The target is a TrmB family transcriptional regulator from Halobacteria.

Target sequence: MSQQLLTRAANETKPEIPTELDSTSSKLVYLYLRASGSCTIDELQASLDMQKISLYPLLKSLSKKGLVEGEGETYHLAS

Starting antibody Fv, with heavy chain (HC) and light chain (LC) each numbered sequentially: VH: QVQLVQSGAEVKKPGASVKVSCKASGYTFTGFGIHWVRQAPGQGLEWMGYIFPRRGTTKYNEKFRGKATMTSDTSASTAYMELSSLRSDDTAVYYCARGRYLGLSFAYWGQGTTVTVSS VL: DIVMTQSPSTLSASVGDRVTITCKASQDVYYLLAWYQQKPGKAPKLLISDATSLQSGVPSRFSGSGSGTEFTLTISSLQPDDFATYFCQQVNSDPLTFGQGTKLEIK

All structures and outcomes here are computed predictions, with no binding measurements behind them.

## Variant 1

Problem: What does LC p.Asp94Trp, in CDR-L3, do to the starting design?

Solution: It is predicted to diminish binding. LC Asp94 forms a salt bridge with target Lys52, although it also lies near the like charge of target Asp42. The variant cannot be placed reliably, but losing the bridge plausibly costs more than a neutral, bulky tryptophan gains by relieving repulsion.

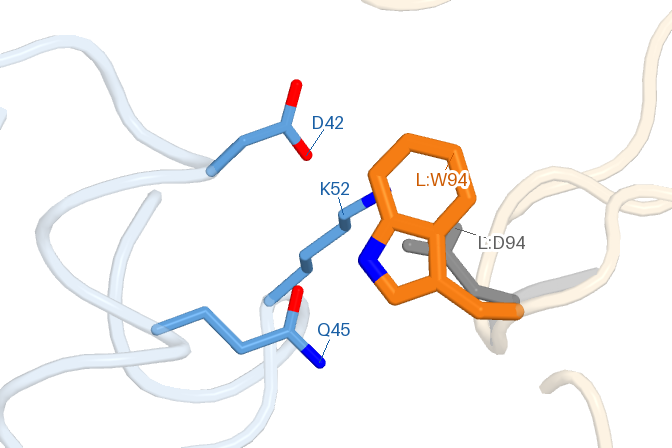
LC p.Asp94Trp overlaid on the earlier pose, with the old side chain gray, the new one orange, and target Asp42, Gln45 and Lys52 blue. Here and below, any dashes link polar atoms that lie close in one sampled model; a bond that most other predictions lack is treated as absent in the text.

## Variant 2

Problem: How does the design fare with HC p.Phe52Asn in CDR-H2 and HC p.Leu102Gly in CDR-H3?

Solution: It is expected to be a weaker binder. HC Phe52 rests against target Thr40, Glu43 and Thr74. HC Leu102 touches target Gly70 and Tyr75 and shares a backbone hydrogen bond with Gly72. The new contacts are uncertain; both edits remove nonpolar surface, and either could be responsible.

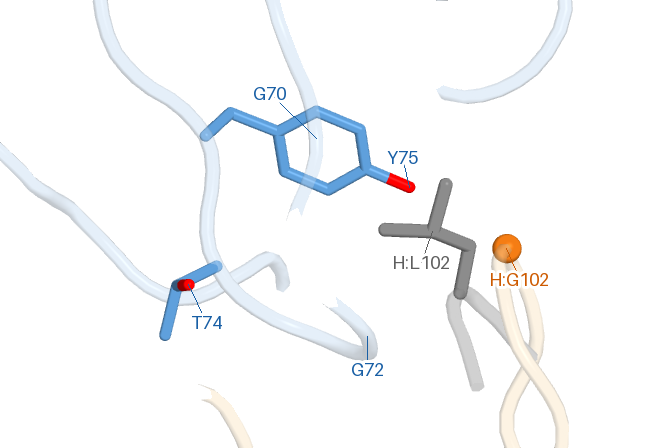
HC p.Leu102Gly with target Gly70, Gly72, Thr74 and Tyr75.

## Variant 3

Problem: HC p.Gly103Phe adds an aromatic ring to CDR-H3. What follows?

Solution: This variant is predicted to bind worse. HC Gly103 only grazes target Tyr56 and Glu73, and no dependable arrangement emerges for its replacement. The loop may need glycine's small size or its backbone freedom.

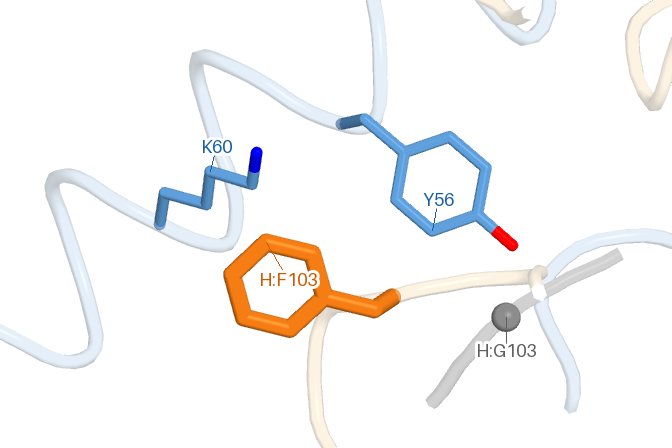
HC p.Gly103Phe with target Tyr56 and Lys60.

## Variant 4

Problem: What is the effect of pairing HC p.Phe52Asp in CDR-H2 with LC p.Leu32Asn in CDR-L1?

Solution: The pair is predicted to diminish binding. It removes the ring lying against target Thr40, Glu43 and Thr74, along with the leucine touching target Ile53. Aspartate might repel target Glu43, and polar asparagine is a poor partner for isoleucine, but the new geometry is unresolved and the two effects cannot be separated.

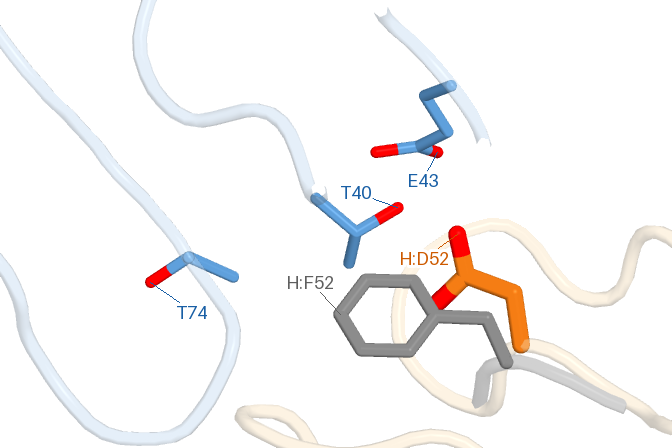
HC p.Phe52Asp overlaid on the earlier pose, with target Thr40, Glu43 and Thr74.

## Variant 5

Problem: HC p.Arg100Asn takes a positive charge out of CDR-H3. How does the variant compare?

Solution: A weaker binder is expected. HC Arg100 makes only marginal contact with target Glu73, and the asparagine's position is uncertain, so contacts explain little. Longer-range attraction to this acidic part of the target may matter.

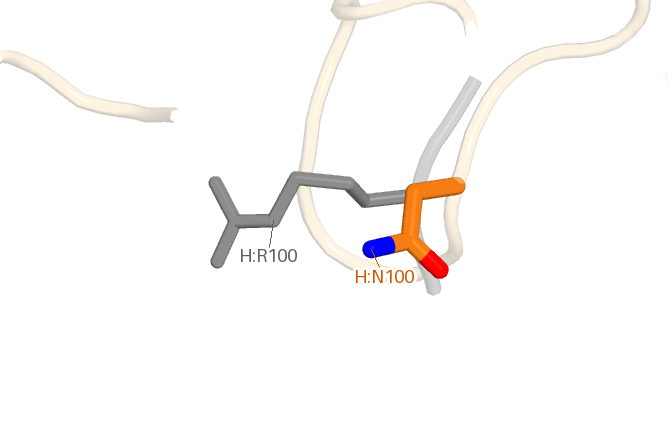
HC p.Arg100Asn, with no target residue near enough to be drawn.

## Variant 6

Problem: What happens with LC p.Tyr31Leu in CDR-L1?

Solution: The design is predicted to bind worse. LC Tyr31 lies against Ile53 on a target helix. Leucine is also hydrophobic, but the modelled complex becomes unreliable; perhaps the broad ring covers that isoleucine in a way a shorter, branched side chain cannot.

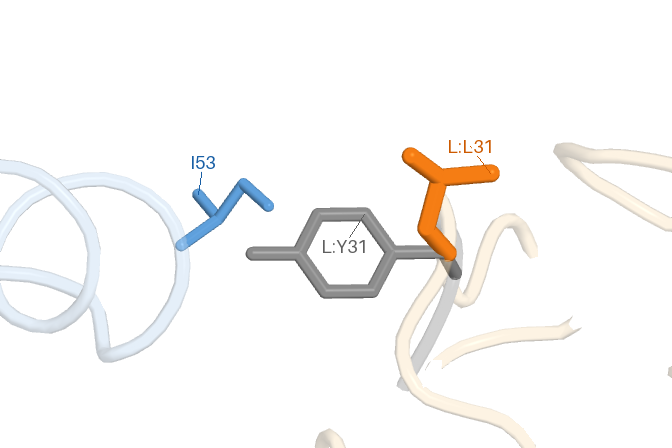
LC p.Tyr31Leu with target Ile53.

## Variant 7

Problem: HC p.Leu104Met exchanges one hydrophobic residue for another in CDR-H3. Does it matter?

Solution: Yes, the edit is predicted to diminish binding. HC Leu104 nestles against target Lys52 and Tyr56. Methionine's contacts cannot be assigned, though its longer, more flexible chain may fit this space less well.

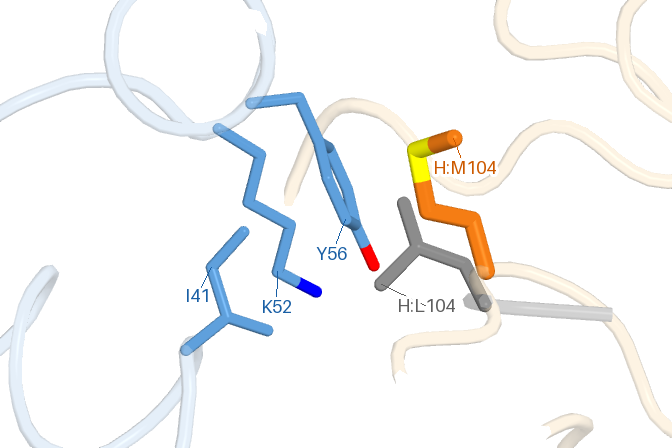
HC p.Leu104Met overlaid on the earlier pose, with target Ile41, Lys52 and Tyr56.

## Variant 8

Problem: What results from HC p.Phe52Leu in CDR-H2 together with LC p.Tyr30Trp in CDR-L1?

Solution: The result is expected to be a weaker binder. Originally, HC Phe52 meets target Thr40, Glu43 and Thr74, while LC Tyr30 meets target Ile53. Both replacements remain largely nonpolar, which suggests that shape matters at one site or both, although there is no trustworthy structure to show which.

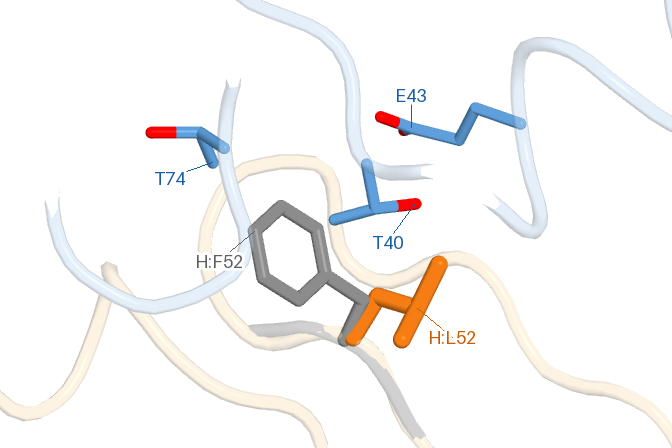
HC p.Phe52Leu overlaid on the earlier pose, with target Thr40, Glu43 and Thr74.

## Variant 9

Problem: How does HC p.Tyr101Ile, in CDR-H3, affect the design?

Solution: It is predicted to diminish binding. HC Tyr101 hydrogen-bonds to the backbone of target Gly70 and lies along Glu71 and Gly72, where a strand runs into a loop. Isoleucine's placement is unclear, but it offers neither a hydroxyl nor a flat ring, a likely reason for the decline.

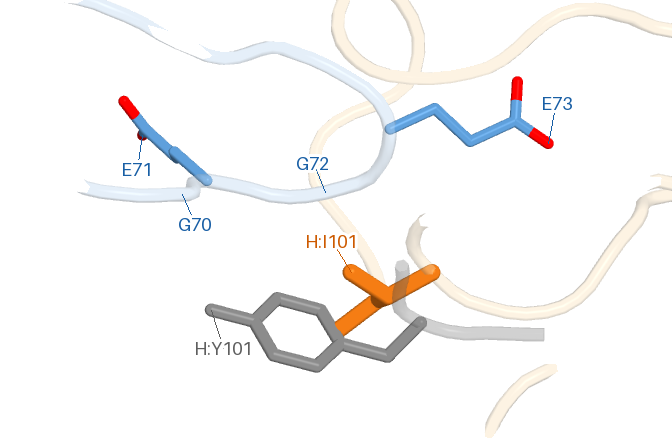
HC p.Tyr101Ile overlaid on the earlier pose, with target Gly70, Glu71, Gly72 and Glu73.

## Variant 10

Problem: HC p.Tyr101Phe in CDR-H3 comes with LC p.Asp94Pro in CDR-L3. What is the outcome?

Solution: The variant is predicted to bind worse. Phenylalanine keeps the ring but lacks the hydroxyl for bonding to target Gly70, and proline cannot form the salt bridge to target Lys52. With the complex poorly defined, either loss could account for the result.

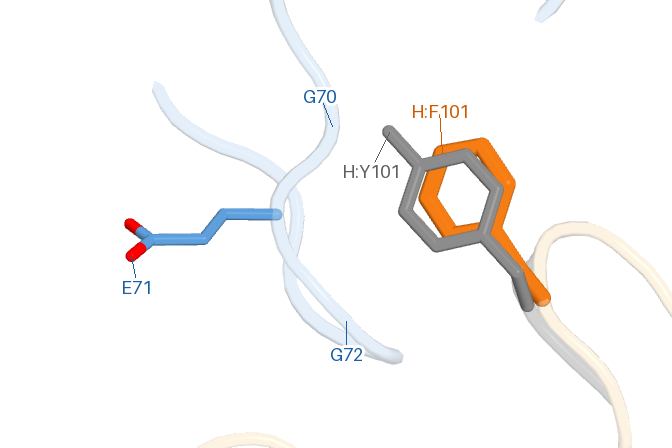
HC p.Tyr101Phe overlaid on the earlier pose, with target Gly70, Glu71 and Gly72.

## Variant 11

Problem: What if CDR-H3 gains an acidic residue through HC p.Tyr101Asp?

Solution: This is expected to give a weaker binder. Aspartate is probably too short to reproduce tyrosine's bond to target Gly70 or its coverage of Glu71 and Gly72, and it may repel that glutamate. Where it actually settles is uncertain.

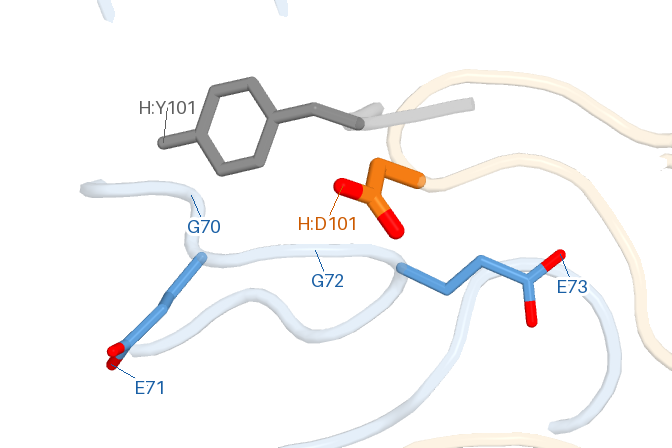
HC p.Tyr101Asp with target Gly70, Glu71, Gly72 and Glu73.

## Variant 12

Problem: How does LC p.Tyr30Asn, in CDR-L1, compare with the best design so far?

Solution: It is predicted to bind worse. LC Tyr30 joins LC Tyr31 and LC Leu32 around target Ile53. The new interface is not modelled with confidence, but a small polar amide would presumably shield this hydrophobic residue less well.

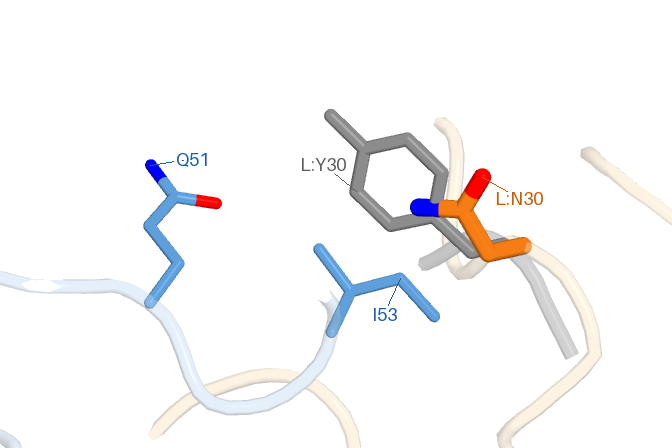
LC p.Tyr30Asn with target Gln51 and Ile53.

## Variant 13

Problem: What do HC p.Gly33Arg in CDR-H1 and HC p.Leu104Val in CDR-H3 do together?

Solution: Predicted binding is about the same, so the starting design remains the best design so far. HC Arg33 keeps glycine's backbone hydrogen bond to target Glu73, leans against that residue, and adds salt bridges to it and to target Asp42.

However, HC Val104 only brushes target Tyr56, whereas leucine sat against both Lys52 and Tyr56. Also lost are the contacts of HC Tyr50 with target Asp42 and HC Phe52 with target Glu43, plus the hydrogen bond from HC Arg55 to the backbone of target Ser36. Gains and losses may cancel.

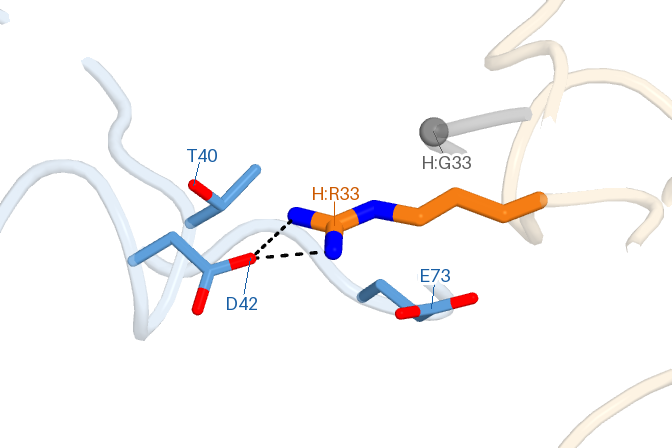
HC p.Gly33Arg with target Thr40, Asp42 and Glu73.

## Variant 14

Problem: HC p.Tyr101His keeps a ring in CDR-H3, and LC p.Asp94Glu keeps a negative charge in CDR-L3. How does the pair fare?

Solution: Together they are predicted to diminish binding. Histidine may fall short of the target Gly70 backbone that tyrosine reaches, while the longer glutamate may alter the bridge to target Lys52 or approach target Asp42. The variant's orientation is doubtful, and neither edit is tested alone.

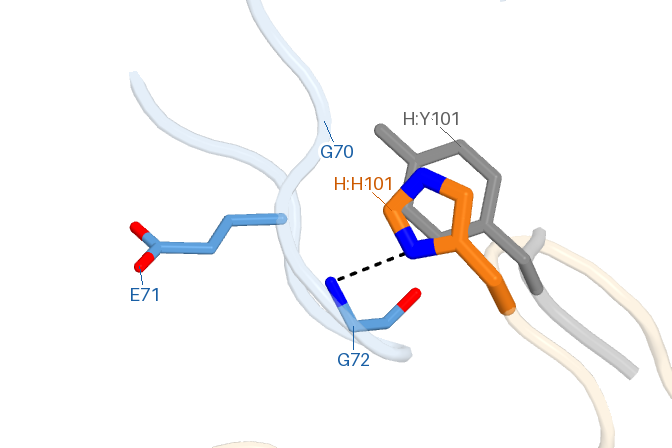
HC p.Tyr101His with target Gly70, Glu71 and Gly72.

## Variant 15

Problem: What comes of LC p.Tyr31Met in CDR-L1 combined with LC p.Leu96Asp in CDR-L3?

Solution: The combination is expected to be a weaker binder. LC Tyr31 contacts target Ile53, while LC Leu96 scarcely reaches target Lys52. Aspartate could in principle pair with that lysine, but no reliable structure supports this. Losing the ring or burying a charge might be the cost.

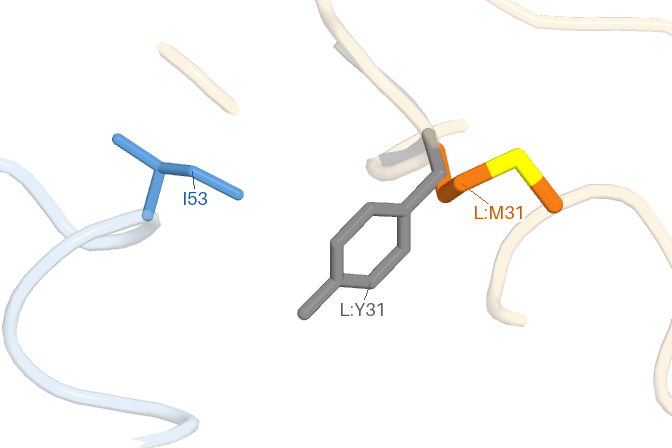
LC p.Tyr31Met with target Ile53.

## Variant 16

Problem: HC p.Gly33Tyr adds an aromatic ring to CDR-H1. What follows?

Solution: The edit is predicted to boost binding greatly, and it is carried forward in the new best design so far. HC Tyr33 retains the backbone hydrogen bond to target Glu73, adds a hydrogen bond to target Thr40, and presses against both residues. It probably fills space that glycine leaves empty while offering a polar tip to a polar surface.

Elsewhere, HC Arg55 gains packing against target Glu43 but loses its bond to the target Ser36 backbone. LC Leu32 now meets target Lys52, and LC Asp50 hydrogen-bonds to target Tyr56.

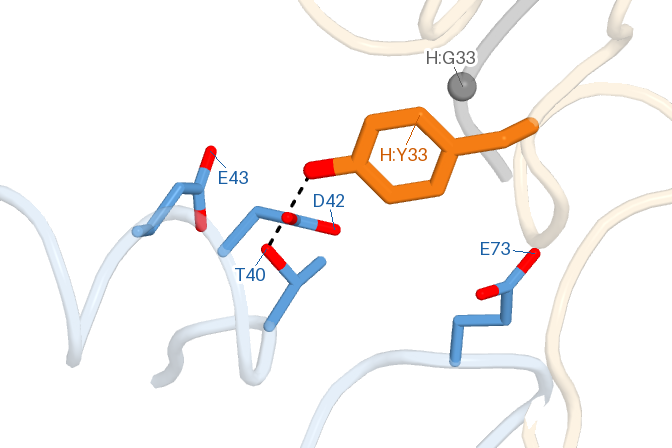
HC p.Gly33Tyr with target Thr40, Asp42, Glu43 and Glu73.

## Variant 17

Problem: With HC Tyr33 in place, what is the effect of HC p.Phe32Tyr in CDR-H1 plus HC p.Gly99Lys in CDR-H3?

Solution: This variant is predicted to bind far better than the best design so far, and both edits are kept. HC Tyr32 contacts target Gly72 and Glu73, just as phenylalanine does. Where HC Gly99 hardly reaches target Glu73, lysine lies against it and forms a salt bridge with target Asp42, despite the nearby positive charge of target Lys52. The bridge is a plausible source of the gain, but neither edit is isolated.

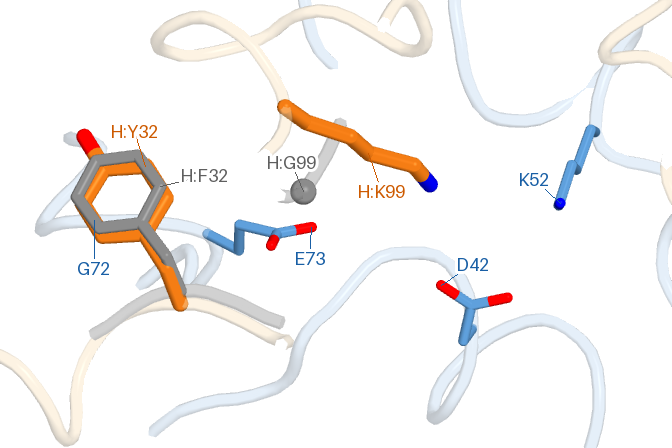
HC p.Phe32Tyr and HC p.Gly99Lys with target Asp42, Lys52, Gly72 and Glu73.

## What the predictions favor

The best design overall carries HC p.Phe32Tyr, HC p.Gly33Tyr and HC p.Gly99Lys, and is expected to be a much stronger binder than the starting design.

Its sequence: VH: QVQLVQSGAEVKKPGASVKVSCKASGYTFTGYYIHWVRQAPGQGLEWMGYIFPRRGTTKYNEKFRGKATMTSDTSASTAYMELSSLRSDDTAVYYCARKRYLGLSFAYWGQGTTVTVSS VL: DIVMTQSPSTLSASVGDRVTITCKASQDVYYLLAWYQQKPGKAPKLLISDATSLQSGVPSRFSGSGSGTEFTLTISSLQPDDFATYFCQQVNSDPLTFGQGTKLEIK

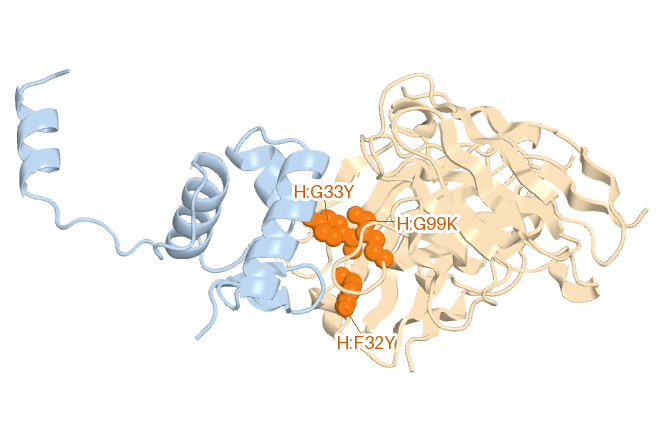
The whole final complex, with the target pale blue, the binder pale orange, and side chains that differ from the start as orange spheres.

In this confidently modelled interface, the heavy chain engages the polar, acidic patch of target Thr40, Asp42, Glu43 and Glu73. The predictions favor a hydrogen-bonding aromatic at HC 33 and, as a pair, tyrosine at HC 32 with lysine at HC 99. HC Phe52 supplies a ring against target Thr40, HC Arg55 a positive partner for target Glu43, and HC Gly31 a backbone bond to target Glu73.

Nearby, HC 101 is best served by tyrosine, which reaches the target Gly70 backbone. HC Leu102 provides nonpolar contact with target Tyr75, and HC Leu104 with target Ile41 and Tyr56. LC Tyr30, Tyr31 and Leu32 give target Ile53 a hydrophobic surround. HC Arg100 and LC Asp50 hydrogen-bond to target Tyr56, while LC Asp50 and LC Asp94 pair with target Lys60 and Lys52, respectively.

The predictions argue against trimming the contacting rings, removing the charges at HC 100 or LC 94, and placing phenylalanine at HC 103 or methionine at HC 104. They favor keeping that existing packing while adding complementary side chains toward target Thr40, Asp42 and Glu73.